Substitutions in a minibinder against a head vertex assembly chaperone

Target sequence: MNLETFEETIHDQLTRLGGEVVSTVKPETRGYTVKLSVDSDMYDVTKFYTESDVATYSPQLVRAQVTNLYKALCQKVLDRNVGEGVLCLM

Starting binder sequence: SSNFRARFPRMTTEEVLREGREFLRRLREAVREGNTELAEEAQELLEALEAYIIREQKAGRDTSELLSLFEAVLMGRERLQ

The target is a head vertex assembly chaperone from unclassified Caudoviricetes, possibly a single domain of it. Its site is mostly helical. Leu61 and Ala64 offer nonpolar surface among the polar Asp53, Thr56, Gln60, Gln65, Thr67, Asn68 and Lys71, while a loop supplies Tyr57 and Ser58 and a strand supplies Lys47. The 81-residue binder meets this site with helices 3 and 4.

All structures and outcomes here come from computation, and none is measured by experiment. Each step makes substitutions in the baseline, the best binder design so far, and is compared with it.

Step 1 is E78I in helix 4, where Glu78 rests against target Lys71. Once it is introduced, the predicted interaction weakens. The variant cannot be placed reliably on the target, but an acidic side chain plausibly suits the positive lysine better than a hydrocarbon does. The starting design remains the baseline.

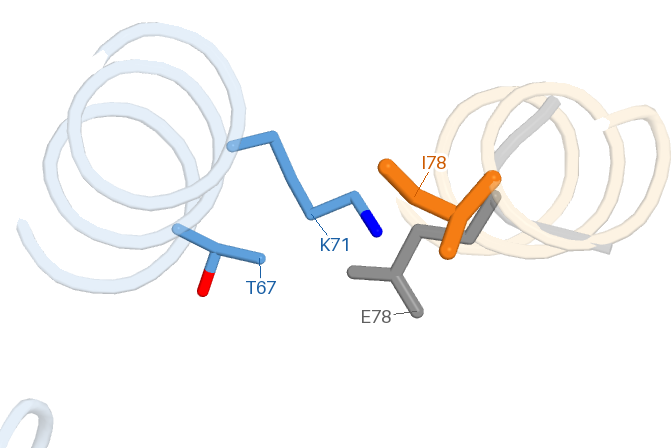
E78I laid onto the earlier pose, with the old side chain gray, the new one orange, and target Thr67 and Lys71 blue. The close-ups each come from a single predicted structure, whose polar contacts are dashed; the description keeps to bonds found in a majority of the models.

Step 2 is R28E+M75E, in helices 2 and 4. Neither original residue has a steady target contact. The result for predicted binding is a gain over the baseline. Neither glutamate makes a steady contact either, and binder Arg77 loses its hydrogen bond to target Asn68, so the contacts do not explain the gain. Both substitutions are carried forward.

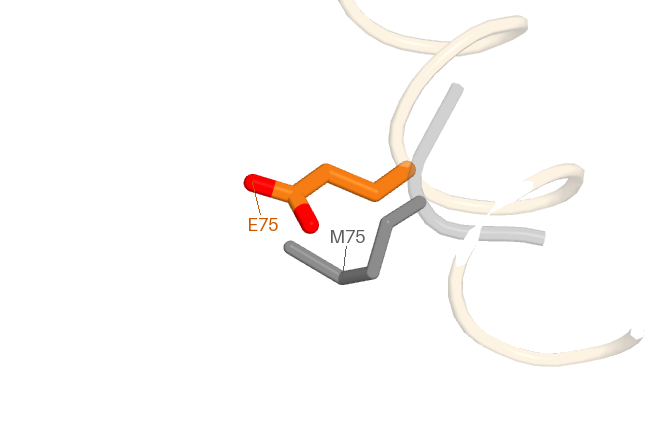
M75E, with no target residue near enough to draw.

Step 3 examines E50D+Q57Y in helix 3. In the baseline, Glu50 forms a salt bridge with target Lys47 and a hydrogen bond with target Gln65. Binder Gln57 hydrogen-bonds to the backbone and side chain of target Ser58 and lies against target Leu61. Modelled binding is greatly diminished, and no dependable pose emerges. The shorter aspartate may fall short of its partners, and tyrosine may not reproduce the amide's bonds, but the two effects cannot be separated. The pair is dropped.

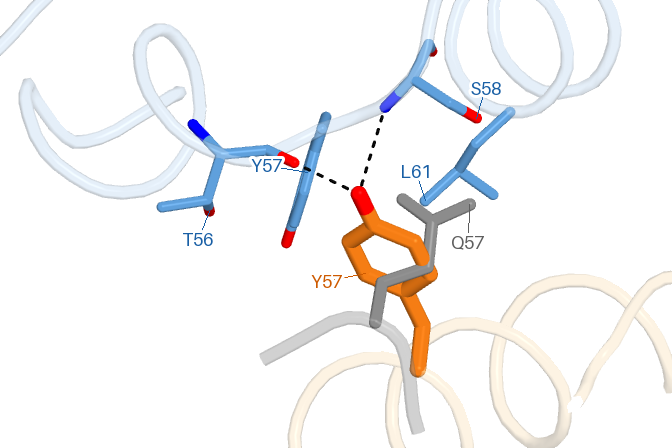
Q57Y with target Thr56, Tyr57, Ser58 and Leu61.

Step 4 is L74Y in helix 4, where Leu74 contacts target Thr67 and Lys71. Under this substitution, predicted affinity moves sharply downward, so leucine stays. The binding geometry becomes uncertain, perhaps because the large, rigid ring does not fit against the target helix.

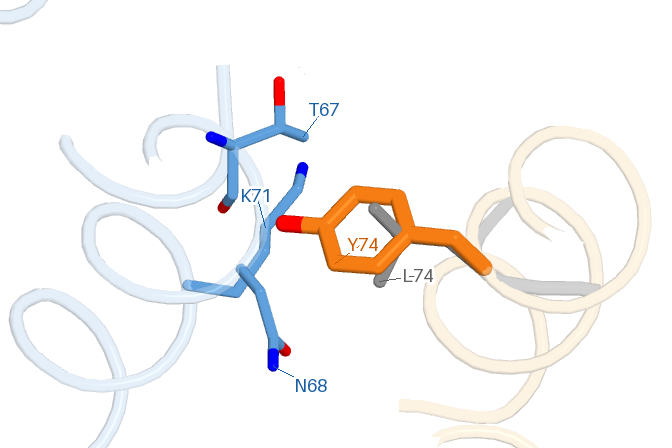
L74Y overlaid on the earlier pose, with target Thr67, Asn68 and Lys71.

Step 5 is E50K+R77K. Glu50 engages target Lys47 and Gln65, while Arg77 in binder helix 4 only grazes target Asn68. Predicted binding with the pair worsens greatly, and it is discarded. There is no reliable pose. A positive charge facing target Lys47 is a likely cause, although this step does not isolate it.

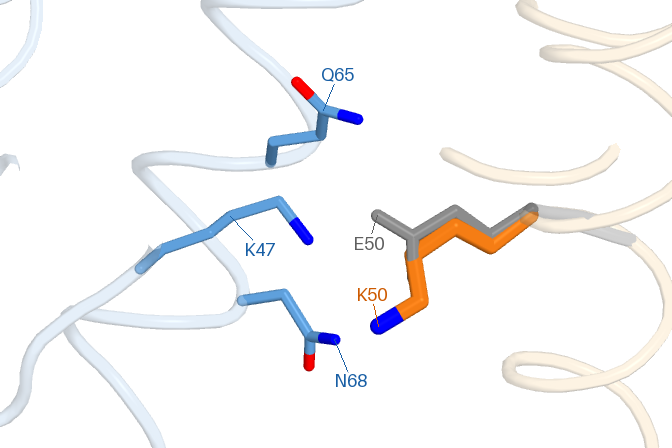
E50K overlaid on the earlier pose, with target Lys47, Gln65 and Asn68.

Step 6 is S64G in helix 4, where Ser64 brushes target Gln60. Once it is introduced, the modelled interaction persists essentially unaltered. Glycine keeps the same faint contact, which suggests that the serine hydroxyl adds little. The baseline retains serine.

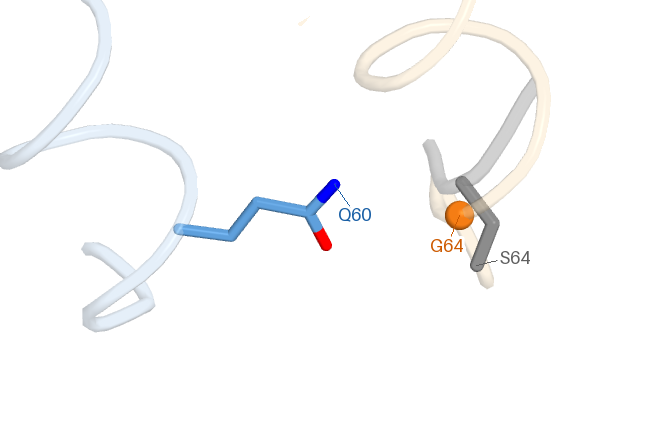
S64G beside target Gln60.

Step 7 is I53V+I54L in helix 3, where Ile53 meets target Leu61 and Ile54 meets target Tyr57. The result for computed binding is a large loss relative to the baseline, with no trustworthy placement. Both substitutions preserve hydrophobicity, so side-chain size or shape probably matters at one or both positions. Neither is kept.

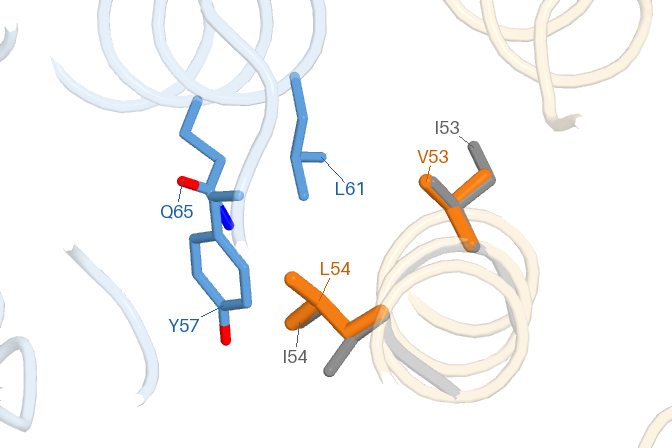
I53V+I54L overlaid on the earlier pose, with target Tyr57, Leu61 and Gln65.

Step 8 examines F70W in helix 4, where Phe70 covers target Ala64. Predicted binding is severely diminished, and the pose is uncertain. The small alanine may leave room for a phenyl ring but not for the larger indole. Phenylalanine stays.

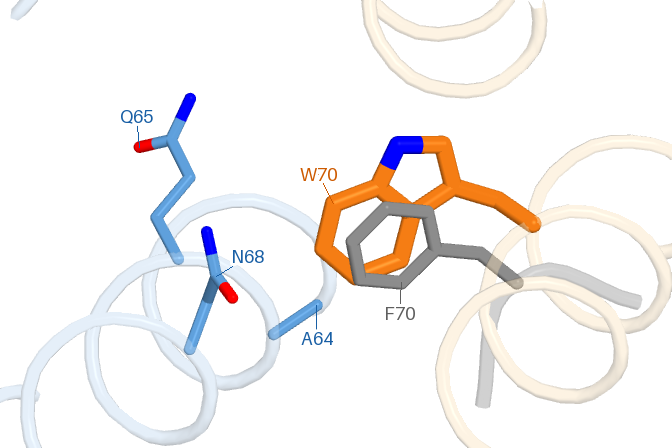
F70W with target Ala64, Gln65 and Asn68.

Step 9 is I54V, at the helix 3 residue that leans on target Tyr57. Under this substitution, predicted affinity moves upward. Valine still contacts the tyrosine. It keeps isoleucine's branching next to the backbone with one carbon fewer, which may let it settle more easily against the ring. I54V joins the baseline.

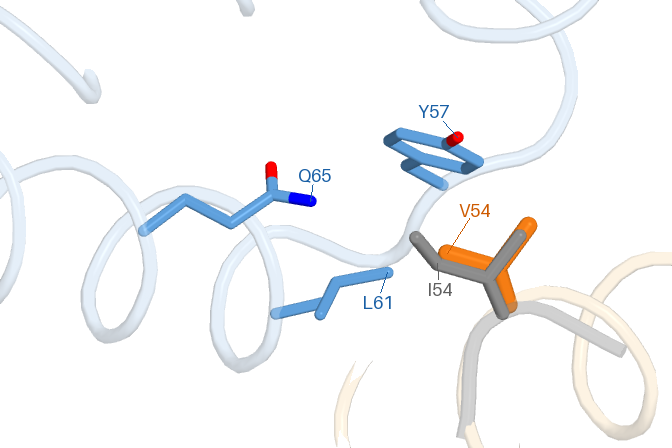
I54V with target Tyr57, Leu61 and Gln65.

Step 10 is E50S, replacing the partner of target Lys47 and Gln65. Computed binding with serine worsens greatly, and no convincing complex forms. Serine is short and neutral, so it probably supplies neither the reach nor the charge for these contacts. Glutamate stays.

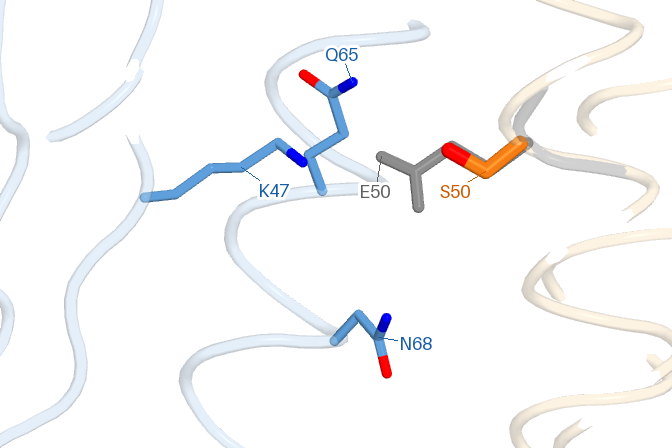
E50S overlaid on the earlier pose, with target Lys47, Gln65 and Asn68.

Step 11 is R55A+L74I. Arg55 in helix 3 has no persistent target contact, and Leu74 now lies against target Thr67 and Asn68. Once the pair is introduced, the predicted interaction strengthens. Ala55 also lacks a steady contact, while Ile74 rests on target Asn68. Isoleucine may fit this surface better, or alanine may stabilize its helix, and neither can be credited alone. Both enter the baseline.

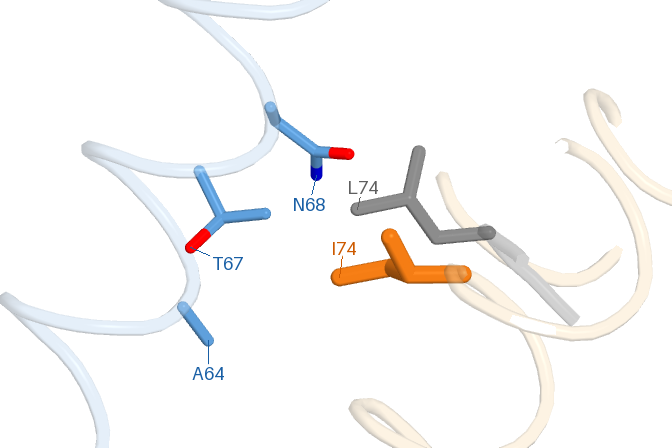
L74I with target Ala64, Thr67 and Asn68.

Step 12 is V54I+F70R, changing the residues that touch target Tyr57 and Ala64, respectively. The result for predicted binding is a large loss, without a credible pose. V54I undoes an earlier gain, and arginine presumably brings charge into a nonpolar contact, so both may contribute. The baseline is unchanged.

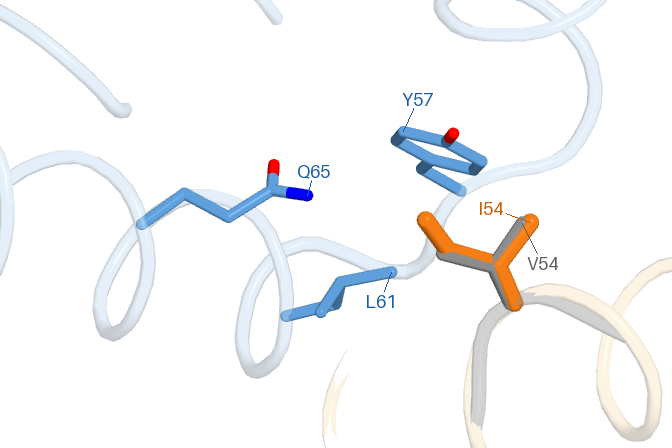
V54I overlaid on the earlier pose, with target Tyr57, Leu61 and Gln65.

Step 13 examines L67I in helix 4, where Leu67 sits against target Gln60 and Leu61. Modelled binding is greatly enhanced. Isoleucine keeps both contacts, the backbone of binder Ser64 gains a hydrogen bond to target Gln60, and binder Glu71 now touches target Ala64. Moving the side-chain branch may seat helix 4 more snugly. L67I is carried forward.

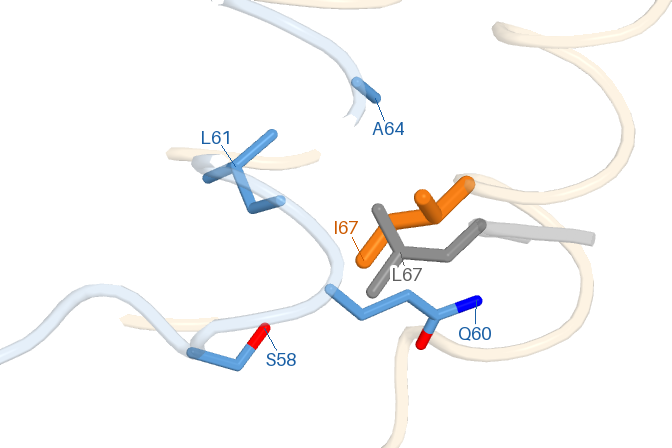
L67I with target Ser58, Gln60, Leu61 and Ala64.

Step 14 is F70E, replacing the ring over target Ala64. Under this substitution, expected affinity moves steeply downward. Glutamate makes only glancing contact with target Leu61 and Ala64. Together with the tryptophan and arginine variants, this suggests a need for a nonpolar side chain of about phenylalanine's size. Phe70 stays.

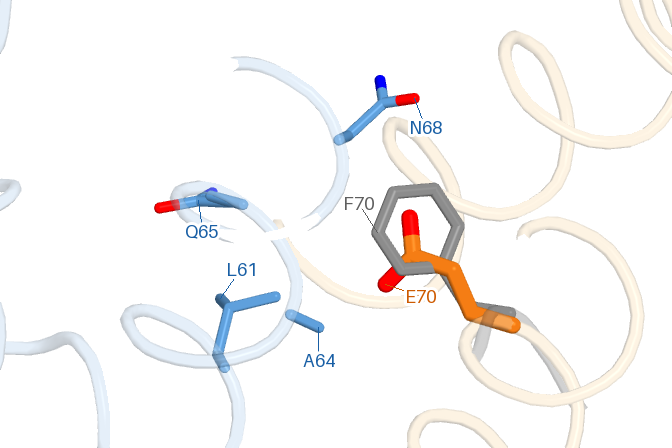
F70E with target Leu61, Ala64, Gln65 and Asn68.

Step 15 is E50A, again at the residue bonded to target Lys47 and Gln65. Predicted binding with alanine worsens greatly, and the binder has no well-defined placement. A methyl group can form neither a salt bridge nor a hydrogen bond, which likely accounts for the loss. E50A is dropped.

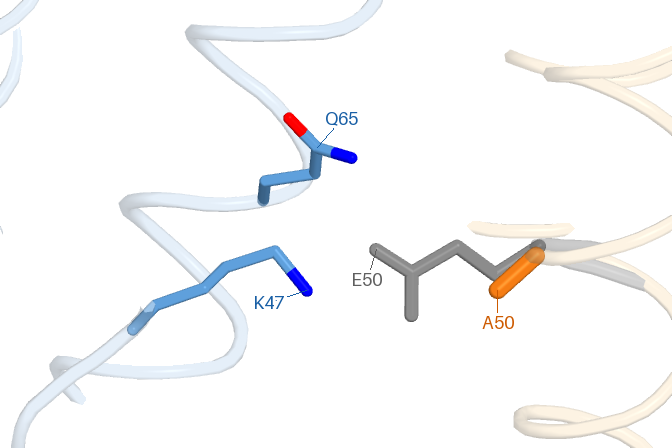
E50A overlaid on the earlier pose, with target Lys47 and Gln65.

Step 16 is I67S+Q81T. Ile67 contacts target Gln60 and Leu61, while Gln81, at the binder's C-terminus, skims target Gln75. Once the pair is introduced, the computed interaction weakens greatly. Ser67 keeps target Gln60 but loses Leu61, and binder Thr81 has no steady contact. Elsewhere, binder Lys58 and Ser68 gain hydrogen bonds to target Ser52 and Gln60, respectively, and binder Phe70 reaches target Leu61. These additions may fail to replace the isoleucine's nonpolar packing, though a role for Q81T is not excluded. Neither substitution is kept.

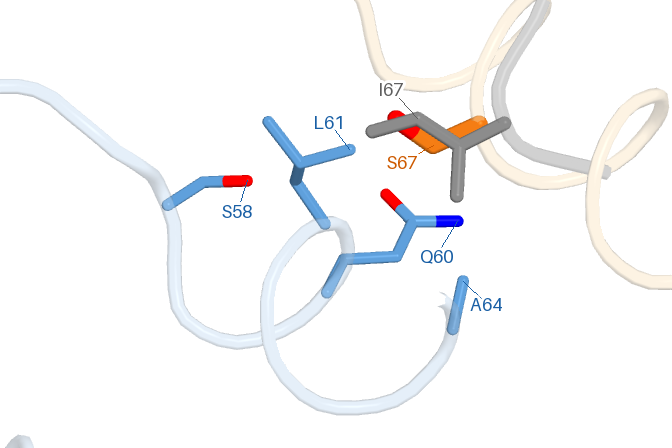
I67S with target Ser58, Gln60, Leu61 and Ala64.

Step 17 is Q57F, at the glutamine that bonds to target Ser58 and touches target Leu61. The result for modelled binding is a large loss relative to the baseline. Phenylalanine spreads over target Thr56, Tyr57, Ser58 and Leu61, but the hydrogen bonds are gone. Binder Ile53 also loses target Leu61, while binder Ile74 gains target Lys71. Broader packing apparently cannot replace well-placed polar bonds, and it may displace a neighbor. Glutamine stays.

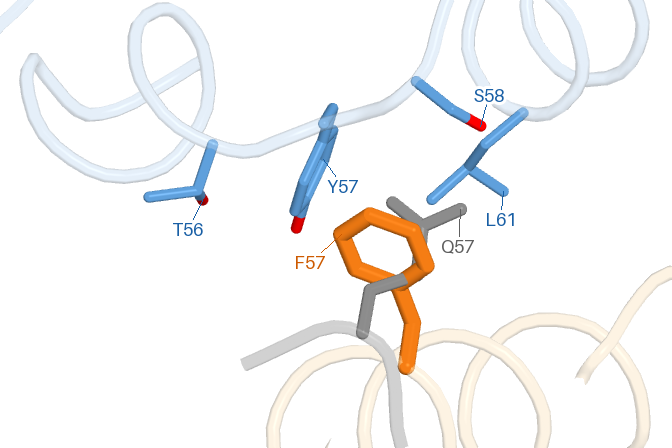
Q57F with target Thr56, Tyr57, Ser58 and Leu61.

Step 18 examines S68D in helix 4, where Ser68 only just reaches target Gln60. Predicted binding is essentially unaffected. Aspartate forms a hydrogen bond to that glutamine, but the cost of shedding water from its charge may cancel the benefit. The baseline retains serine.

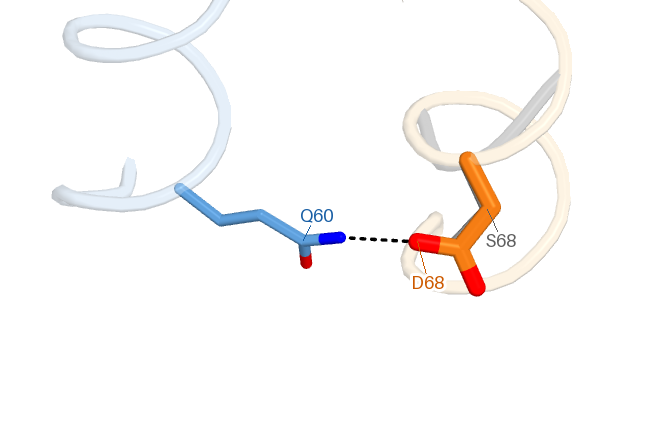
S68D beside target Gln60.

Step 19 is E50K alone, at the glutamate paired with target Lys47 and Gln65. Computed binding with lysine worsens greatly, leaving no reliable pose. Charge reversal is thus sufficient for a loss without R77K. Since neutral serine and alanine also fare badly, the missing carboxylate probably matters even before any repulsion. E50K is discarded.

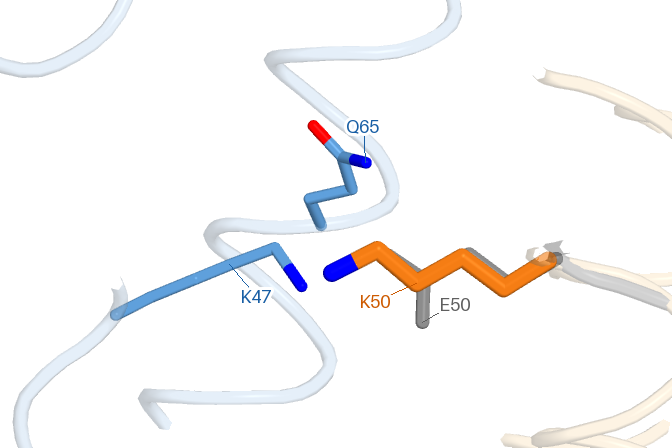
E50K overlaid on the earlier pose, with target Lys47 and Gln65.

The best design is the baseline from step 13, carrying R28E+I54V+R55A+L67I+L74I+M75E. Its predicted binding is far better than that of the starting design, and its interface is modelled with confidence.

Final binder sequence: SSNFRARFPRMTTEEVLREGREFLRRLEEAVREGNTELAEEAQELLEALEAYIVAEQKAGRDTSELISLFEAVIEGRERLQ

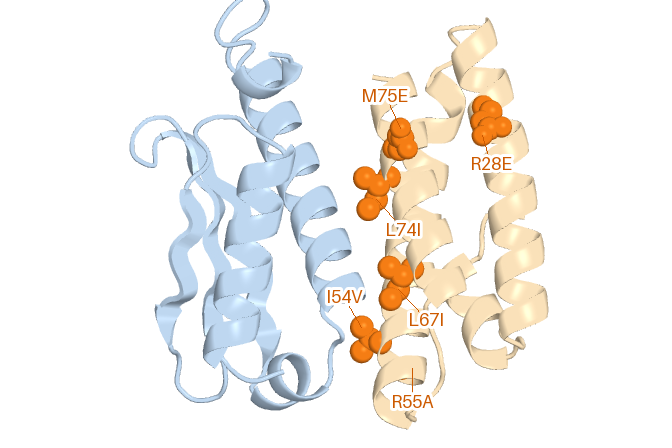
The whole final complex, with the target pale blue, the binder pale orange, and side chains that differ from the start as orange spheres.

Against this target, the predictions favor polar anchors on binder helix 3. Position 50 calls for glutamate, with the charge and reach to engage target Lys47 and Gln65, and position 57 for glutamine, whose amide bonds to target Ser58. Binder Lys58 and Glu78 add salt bridges to target Asp53 and Lys71, although position 58 is never varied.

They also favor closely fitted nonpolar side chains: Val54 on target Tyr57, Ile67 on target Gln60 and Leu61, and Phe70 on target Ala64. Binder Ile53 on target Leu61 and binder Ile74 on target Asn68 complete this surface, though their support comes only from paired substitutions. The clearest predicted gains come from small changes of shape at positions 54 and 67. The predictions disfavor removing the acid at 50 or 78, placing aromatic rings at 57 or 74, and putting a larger or charged residue at 70, and probably a small polar one at 67.